Biochemist: The target is an acyl-CoA thioesterase-like N-terminal HotDog domain-containing protein from Rhodobium, possibly just one domain of it, and the binder is a nanobody.

Target sequence: MTVCLPELERANDLLAASPFAHWLRTEAVEAHGRIAVRMHVDEHHIGNPFLRAVQGGIVASLMDYAASLTLSLYLGRAELLRPLSVNVSYLRSVRDRDCLADAQIVRLGRRVATLTTRAWQDDAEKPCAVSQYTFVLS

Starting nanobody: EVQLVESGGGLVQAGGSLRLFCAASGFIFNVILSAWLRQAPGKRREWVALIASDGIIEYADSVKDRFTISRDNAKNTVSLQMNSLKPEDTAIYFCARFLFGGAELWGQGTQVTVSS

Co-folded model of the target and the binder:
């Protein structure tokens, strides 16, 4: 199933409301048949200026928005949901170029949702980071 | 536990000025971004000004050149100077701080009403 234009537009409306998503230089895009968040890497994302690597906390924030956006769109929420907890694994350095993240709903209960996310630059099958997010829905 | 509290809101005539303050009840380390947002009746909440730890300051187009965000680290406050106020600036104004790792702190909001 492909992402329709109204869903992508709604995704970008949700991101545009966040000053932090704006500062991160993010936008919602379609990738691999679903909504992804693209971050346009700039100097303020760089944590290791010698290696030109994005700060790990910034990578985690990108994945946070991917998970929050995916769940909020699925549930038809007017504002981005915020996660209760996260577990992040950093696999590769994120370099000074665009980074994308997407998420999948793994479990959706009445009170709790769990999502997995990945962040990548070149190949979504070789992510730079992966994470699990838990949301409280009530 | 740290709380954000807004103050300085009120009723003002169009063309007037107001200064909002956002105070934190304690120290907050790892603040990446401080922002002011507003929500007018029947509209979604929108950010109007931000100040990042790296010194970047940005404004929404609707308030550019009229609003000024500033930070006083000694008093642990962020303020918003609002000049040349218009009736469309009427809203509840919130301050927010965004922390490393995704945590967010929000104030309860302060009402600003601009009469024509």
């Amino acid at each position: 199933m492909t992402v329709c234009l109204p869903e992508l537009e709604r995704a970008n409306d949700l991101l545009a409301a966040s000053p932090f998503a704006h500062w991160l230089r993010t936008e919602a895009v379609e990738a691999h048949g679903r909504i992804a968040v693209r971050m346009h890497v700039d100097e303020h994302h760089i944590g290791n200026p010698f290696l030109r690597a994005v700060q790990g906390g910034i990578v985690a924030s990108l994945m946070d928005y991917a998970a929050s956006l995916t769940l909020s769109l699925y549930l038809g929420r007017a504002e981005l949901l915020r996660p209760l907890s996260v577990n992040v694994s950093y696999l590769r350095s994120v370099r000074d170029r665009d980074c994308l993240a997407d998420a999948q709903i793994v479990r959706l209960g009445r009170r709790v949702a769990t999502l997995t996310t990945r962040a990548w630059q070149d190949d979504a099958e070789k992510p730079c980071a992966v994470s699990q997010y838990t949301f409280v829905l009530s | 536990e740290v709380q954000l509290v807004e103050s300085g809101g009120g009723l003002v005539q169009a063309g007037g000025s107001l200064r909002l303050f956002c105070a934190a009840s304690g120290f907050i380390f790892n603040v990446i971004l401080s922002a002011w947002l507003r929500q007018a009746p029947g509209k979604r909440r929108e950010w109007v000004a931000l100040i990042a730890s790296d010194g970047i300051i940005e404004y929404a187009d609707s308030v550019k050149d009229r609003f000024t965000i500033s930070r006083d680290n000694a008093k642990n406050t962020v303020s918003l100077q609002m000049n040349s106020l218009k009736p469309e600036d009427t809203a509840i104004y919130f301050c927010a701080r965004f922390l490393f790792g995704g945590a967010e702190l929000w104030g309860q909001g302060t009402q600003v009403t601009v009469s024509s």

How do they fit together?

Structural biologist: All the structures and outcomes here are computed, not measured. Numbering runs sequentially along each chain, with no antibody scheme.

The target presents P19, F20 and W23 as a hydrophobic patch on a helix. The nanobody covers it with I32, L33 and A35 from CDR1, L50 and A52 from CDR2, F98 from CDR3, and framework residues L37 and W47. Around it, the binder's I56 touches the target's H44, E58 hydrogen-bonds to H22, and F100 rests on Q55. The binder's R45 and E104 form salt bridges with the target's E79 and R82, respectively.

Biochemist: Each candidate is compared with the template, the best design so far. What does F100Y do, in CDR3, where phenylalanine meets the target's Q55?

Structural biologist: Predicted affinity is essentially unchanged, so the template stays. Tyrosine lies against the target's Q55, G57 and I58, and the backbone of binder G102 gains a hydrogen bond to target R82. The hydroxyl seems to be tolerated, but the added contacts bring no net benefit.

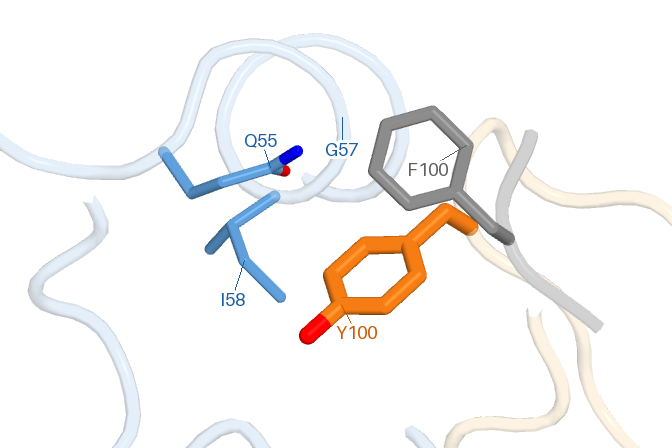
F100Y beside the target's Q55, G57 and I58, with the old side chain gray, the new one orange and target residues blue. These views use one predicted model apiece and draw its polar contacts as dashes; the description keeps to bonds found in a majority of the models.

Biochemist: F98 sits against the target's P19 and F20. What about F98L?

Structural biologist: Predicted affinity decreases sharply, and the complex cannot be modelled reliably. Leucine is still hydrophobic, but probably cannot replace the broad, flat face that phenylalanine offers to the proline and aromatic rings.

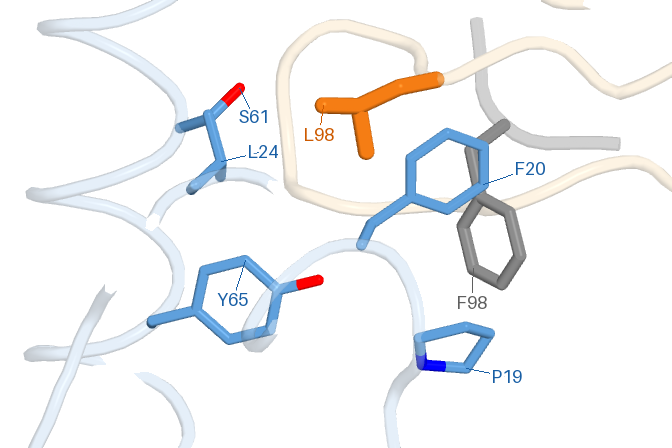
F98L with the target's P19, F20 and Y65.

Biochemist: Take I56T/A103G. I56 in CDR2 touches the target's H44, while A103 in CDR3 has no lasting contact.

Structural biologist: Predicted affinity increases, and this becomes the template. T56 now rests against the target's W23, G103 makes no lasting contact either, and binder G101 gains a backbone-to-backbone hydrogen bond with target G57. A smaller residue may fit better beside W23, or glycine may let CDR3 settle closer. Since the mutations arrive together, neither can be credited alone.

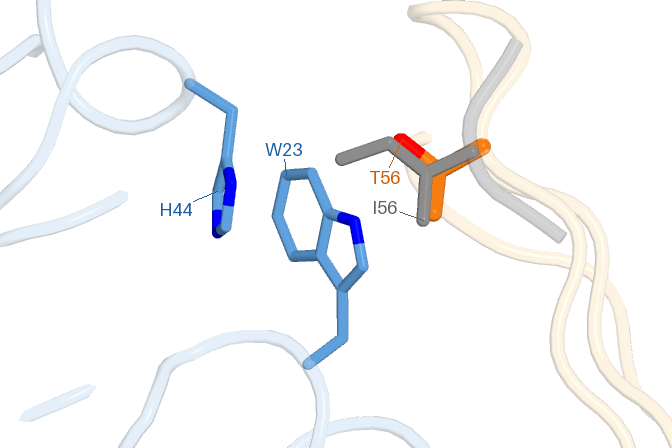
I56T with the target's W23 and H44.

Biochemist: And F98V/L99Y? F98 covers the target's P19 and F20, and L99 only grazes F20 and S61.

Structural biologist: There is a large decrease in predicted affinity, with no dependable binding arrangement. Losing the ring at 98 could be enough, given F98L, though the tyrosine's own effect cannot be separated out.

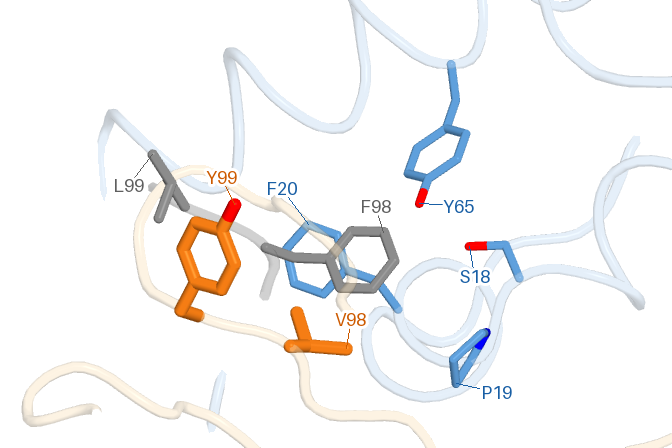
F98V/L99Y near the target's S18, P19, F20 and Y65.

Biochemist: E104, late in CDR3, lies against the target's R82 and forms a salt bridge with it. How does E104W fare?

Structural biologist: Predicted affinity decreases steeply, and the nanobody's placement becomes uncertain. Tryptophan can stack on arginine in principle, but here it removes the complementary charge and adds considerable bulk. Either could be responsible.

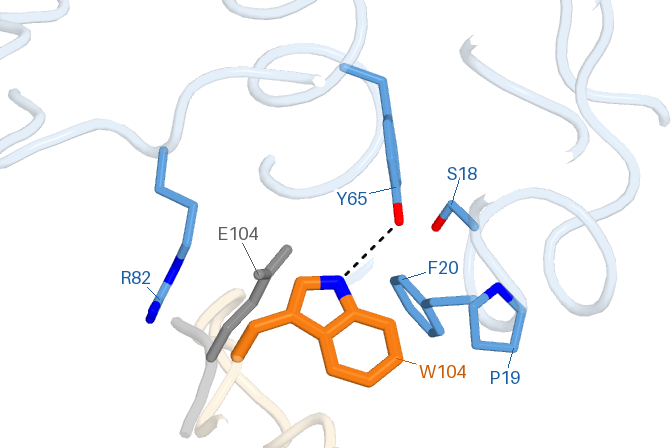
E104W with the target's F20, Y65 and R82.

Biochemist: In CDR2, E58 hydrogen-bonds to the target's H22. What happens with E58L?

Structural biologist: It brings a large decrease in predicted affinity and leaves no reliable model of the complex. Leucine's side chain cannot hydrogen-bond to histidine, which suggests that this polar link helps hold the nanobody in place.

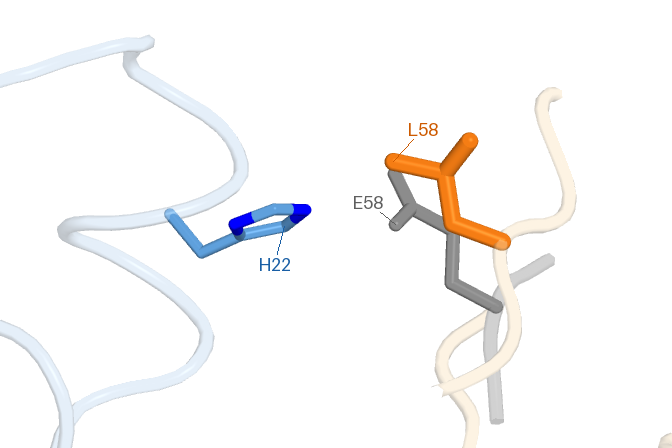
E58L beside the target's H22.

Biochemist: What about the combination T56V/E58L? T56 touches the target's W23, and E58 is H22's partner.

Structural biologist: Predicted affinity again decreases sharply, with no settled placement. Valine has threonine's shape without the hydroxyl, and it does not rescue E58L. Because E58L does this much alone, we learn little about valine itself.

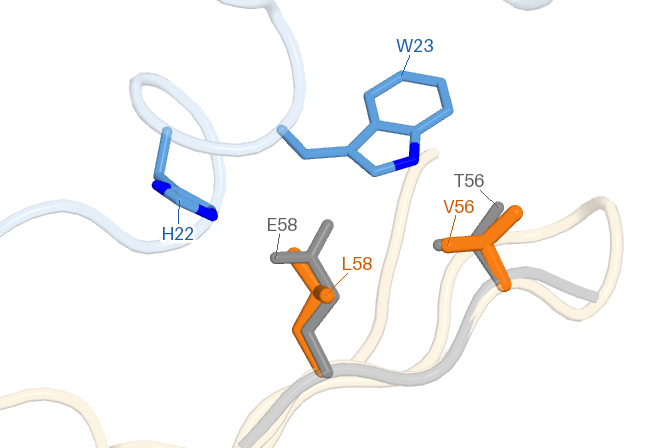
T56V/E58L overlaid on the template's pose, with the target's H22 and W23.

Biochemist: In this template, F100 lies across the target's Q55, G57 and I58. How does F100Q compare?

Structural biologist: Predicted affinity holds about level, and the template keeps F100. Glutamine hydrogen-bonds to the target's Q55 and still touches G57, but loses I58. The polar gain may offset the lost hydrophobic contact. Evidently this position does not require a ring.

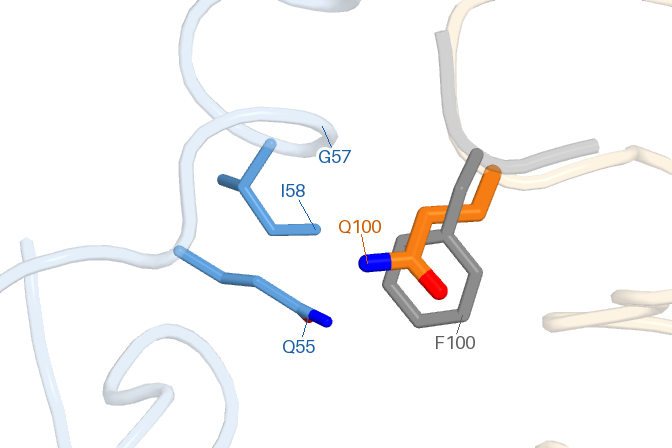
F100Q with the target's Q55, G57 and I58.

Biochemist: Then F98M, putting a flexible hydrophobic chain where the ring meets the target's P19 and F20?

Structural biologist: Predicted affinity decreases by a wide margin. Methionine touches the target's F20 and W23 but leaves P19, and the surrounding interface shifts. The binder's L33 and L50 also lose P19, and I32 loses F20. Its A96 and E104 pick up F20, and E104 hydrogen-bonds to target Y65, without making up the difference. I infer that F98 keeps the whole hydrophobic cluster aligned.

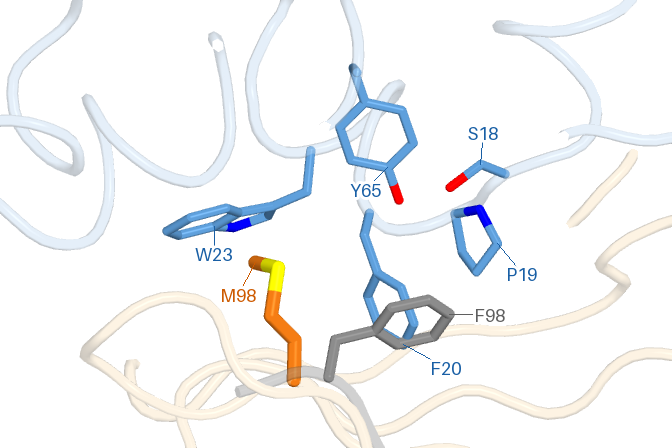
F98M with the target's P19, F20, W23 and Y65.

Biochemist: What about F100L, replacing the ring on the target's Q55, G57 and I58 with a branched aliphatic group?

Structural biologist: This candidate increases predicted affinity and becomes the template, retaining I56T/A103G. Leucine touches the same target residues, so the contacts alone do not explain the gain. It may fit this surface more comfortably than an aromatic ring while keeping the I58 contact that glutamine gives up.

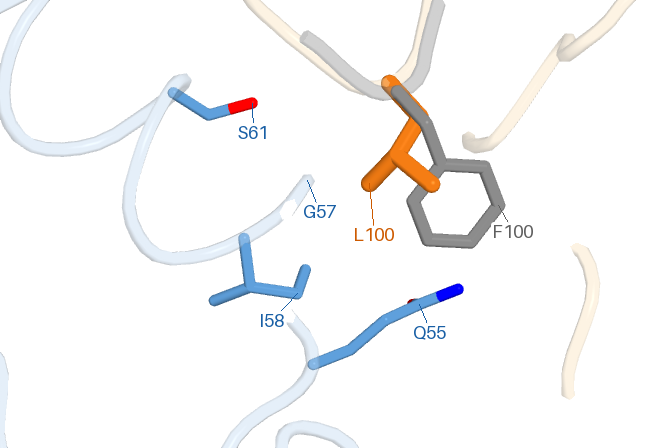
F100L with the target's Q55, G57, I58 and S61.

Biochemist: Consider D54E/E58N in CDR2. D54 just brushes the target's W23 and H44, while E58 hydrogen-bonds to H22.

Structural biologist: Predicted affinity decreases. The longer E54 reaches the target's W23 and H44 and hydrogen-bonds to W23, but the shorter, neutral N58 hardly reaches H22. Losing that hydrogen bond plausibly outweighs the new contacts, which would agree with E58L, although neither mutation is seen alone.

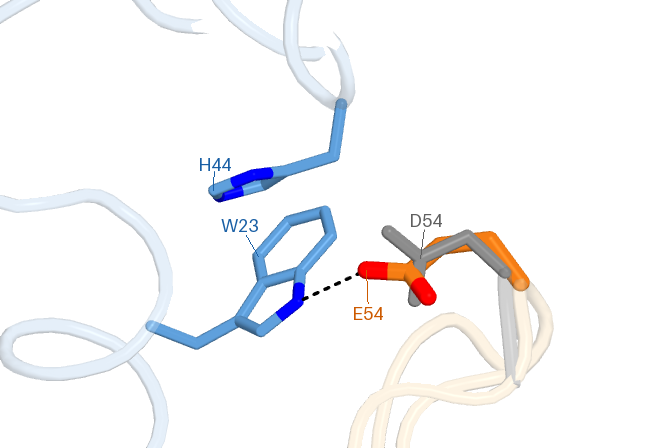
D54E with the target's W23 and H44.

Biochemist: E104 now rests against the target's R82 without a steady salt bridge. What does E104D do?

Structural biologist: There is no appreciable change in predicted affinity, so E104 stays. Aspartate touches R82, forms a salt bridge with it and adds a backbone hydrogen bond. Either acidic residue appears to suit this spot, and the additional bonds do not translate into a better design.

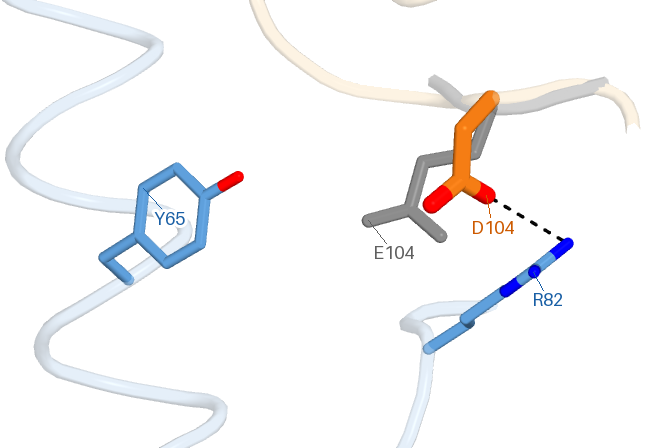
E104D with the target's Y65 and R82.

Biochemist: G102 in CDR3 makes only glancing contact with the target's S61 and D64. And G102Y?

Structural biologist: The result is a decrease in predicted affinity. Tyrosine lies against the target's D64 and P83 and hydrogen-bonds to the P83 backbone, so its contacts do not account for the loss. The loop may depend on glycine's freedom to adopt unusual backbone angles.

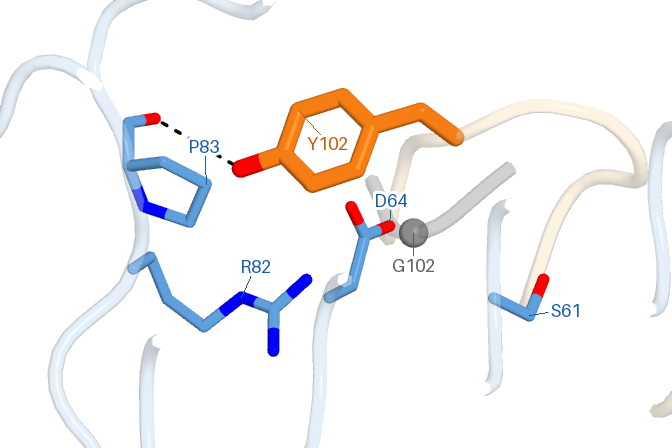
G102Y with the target's S61, D64, R82 and P83.

Biochemist: Its neighbor G101 uses its backbone to hydrogen-bond to the target's S61 and the backbone of G57. What about G101S?

Structural biologist: Predicted affinity decreases here too. Serine keeps no persistent contact with the target, so those hydrogen bonds are lost. Even a small side chain probably obstructs the close approach or changes the loop's shape.

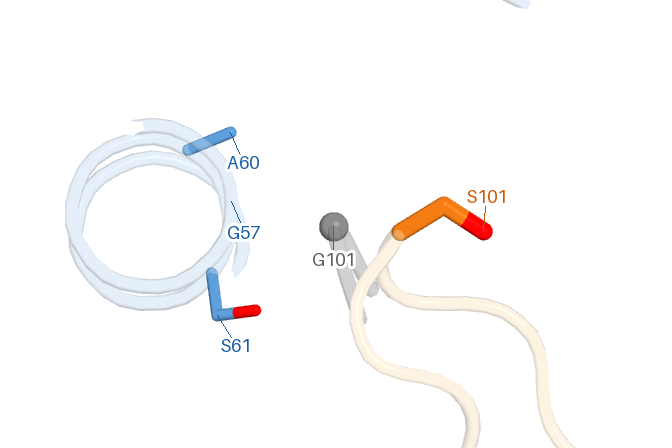
G101S with the target's G57, A60 and S61.

Biochemist: How about L100F/E104G? L100 covers the target's Q55, G57 and I58, and E104 leans on R82.

Structural biologist: Predicted affinity decreases greatly. F100 touches the target's Q55 and G57 but misses I58, and G104 has no stable contact. The backbone hydrogen bond to target S61 moves from binder G101 to G102, suggesting that the loop has shifted. Restoring phenylalanine undoes an earlier gain, but this loss is larger, so removing the glutamate likely contributes.

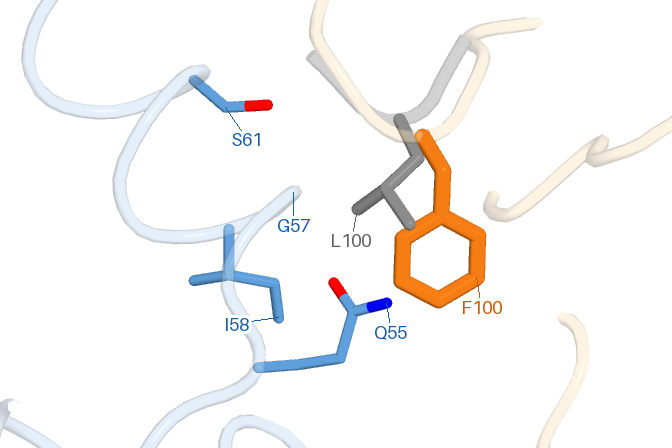
L100F with the target's Q55, G57, I58 and S61.

Biochemist: L50, at the start of CDR2, sits against the target's P19. What follows from L50P?

Structural biologist: A steep decrease in predicted affinity, with no trustworthy arrangement of the complex. Proline has less reach than leucine and lacks a backbone NH, so it could both weaken the packing and distort the strand.

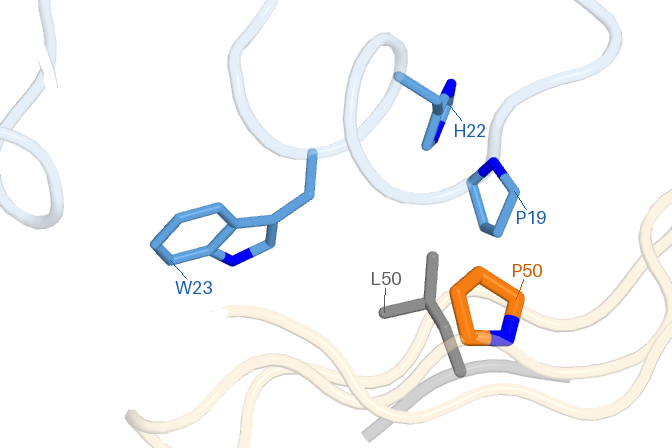
L50P overlaid on the template's pose, with the target's P19, H22 and W23.

Biochemist: And L50G, at that same contact with the target's P19?

Structural biologist: Predicted affinity decreases heavily, and the placement is again unresolved. Glycine would leave a gap beside P19 and loosen the backbone. Together, the two substitutions suggest a need for hydrophobic bulk on a regular strand, though they do not separate those requirements.

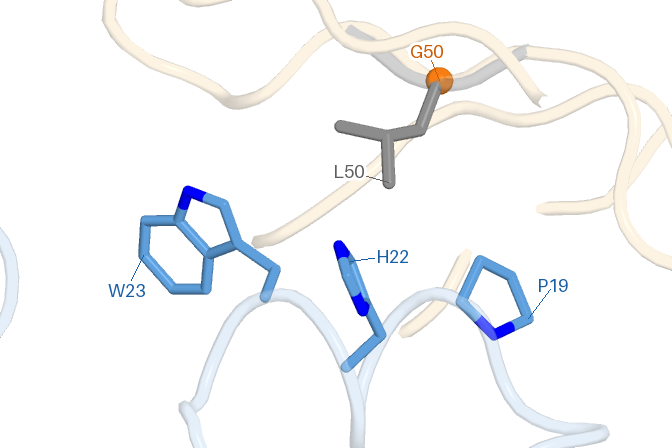
L50G overlaid on the template's pose, with the target's P19, H22 and W23.

Biochemist: T56 rests on the target's W23. What does T56S change?

Structural biologist: Predicted affinity stays about the same, and the template keeps threonine. Serine hydrogen-bonds to W23 in place of the packing contact, apparently an even trade.

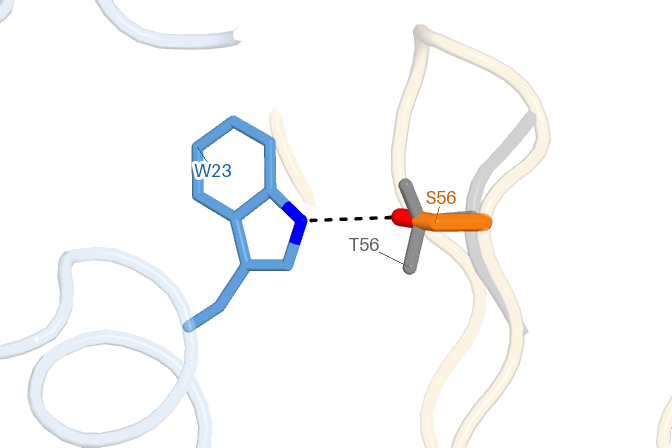
T56S beside the target's W23.

Biochemist: Which design comes out best overall?

Structural biologist: The one carrying I56T/A103G/F100L. Its predicted affinity shows a large increase over the start, and its interface is modelled with confidence.

Final nanobody: EVQLVESGGGLVQAGGSLRLFCAASGFIFNVILSAWLRQAPGKRREWVALIASDGTIEYADSVKDRFTISRDNAKNTVSLQMNSLKPEDTAIYFCARFLLGGGELWGQGTQVTVSS

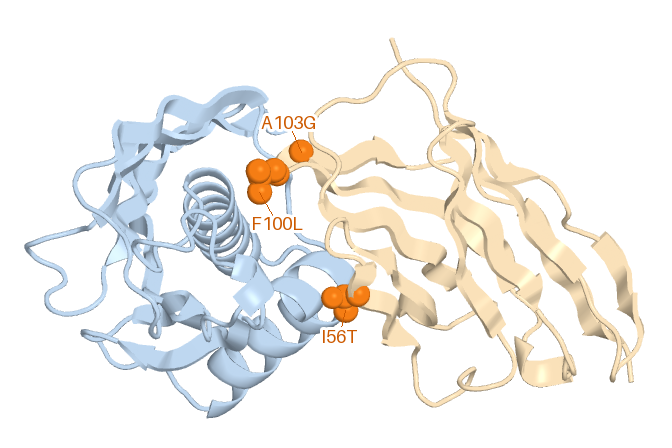
The whole final complex, with the target pale blue, the binder pale orange and side chains that differ from the start as orange spheres.

Biochemist: So what does this target want from a binder?

Structural biologist: The predictions favor close hydrophobic coverage of the target's P19, F20 and W23. On the binder, that means phenylalanine at 98 and leucine at 50, alongside I32, L33, A35, W47 and A52, whose roles rest on modelled contacts alone.

Around that core, they favor glutamate at 58 for the target's H22, either acidic residue at 104 for R82, and a small hydroxyl-bearing residue at 56 beside W23. The final model also pairs the binder's R44 and R45 with the target's D13 and E79, though neither arginine is varied.

In CDR3, position 100 accepts several side chains, with leucine preferred against the target's Q55, G57 and I58. Glycine is favored at 101, where the backbone meets the target's G57 and S61, and at 102. G103 belongs to the best design, but its separate contribution is unknown.

The predictions argue against replacing the ring at 98 with an aliphatic chain, putting glycine or proline at 50, removing the acids at 58 or 104, and adding side chains at 101 or 102. Extra contacts alone do not reliably increase predicted affinity.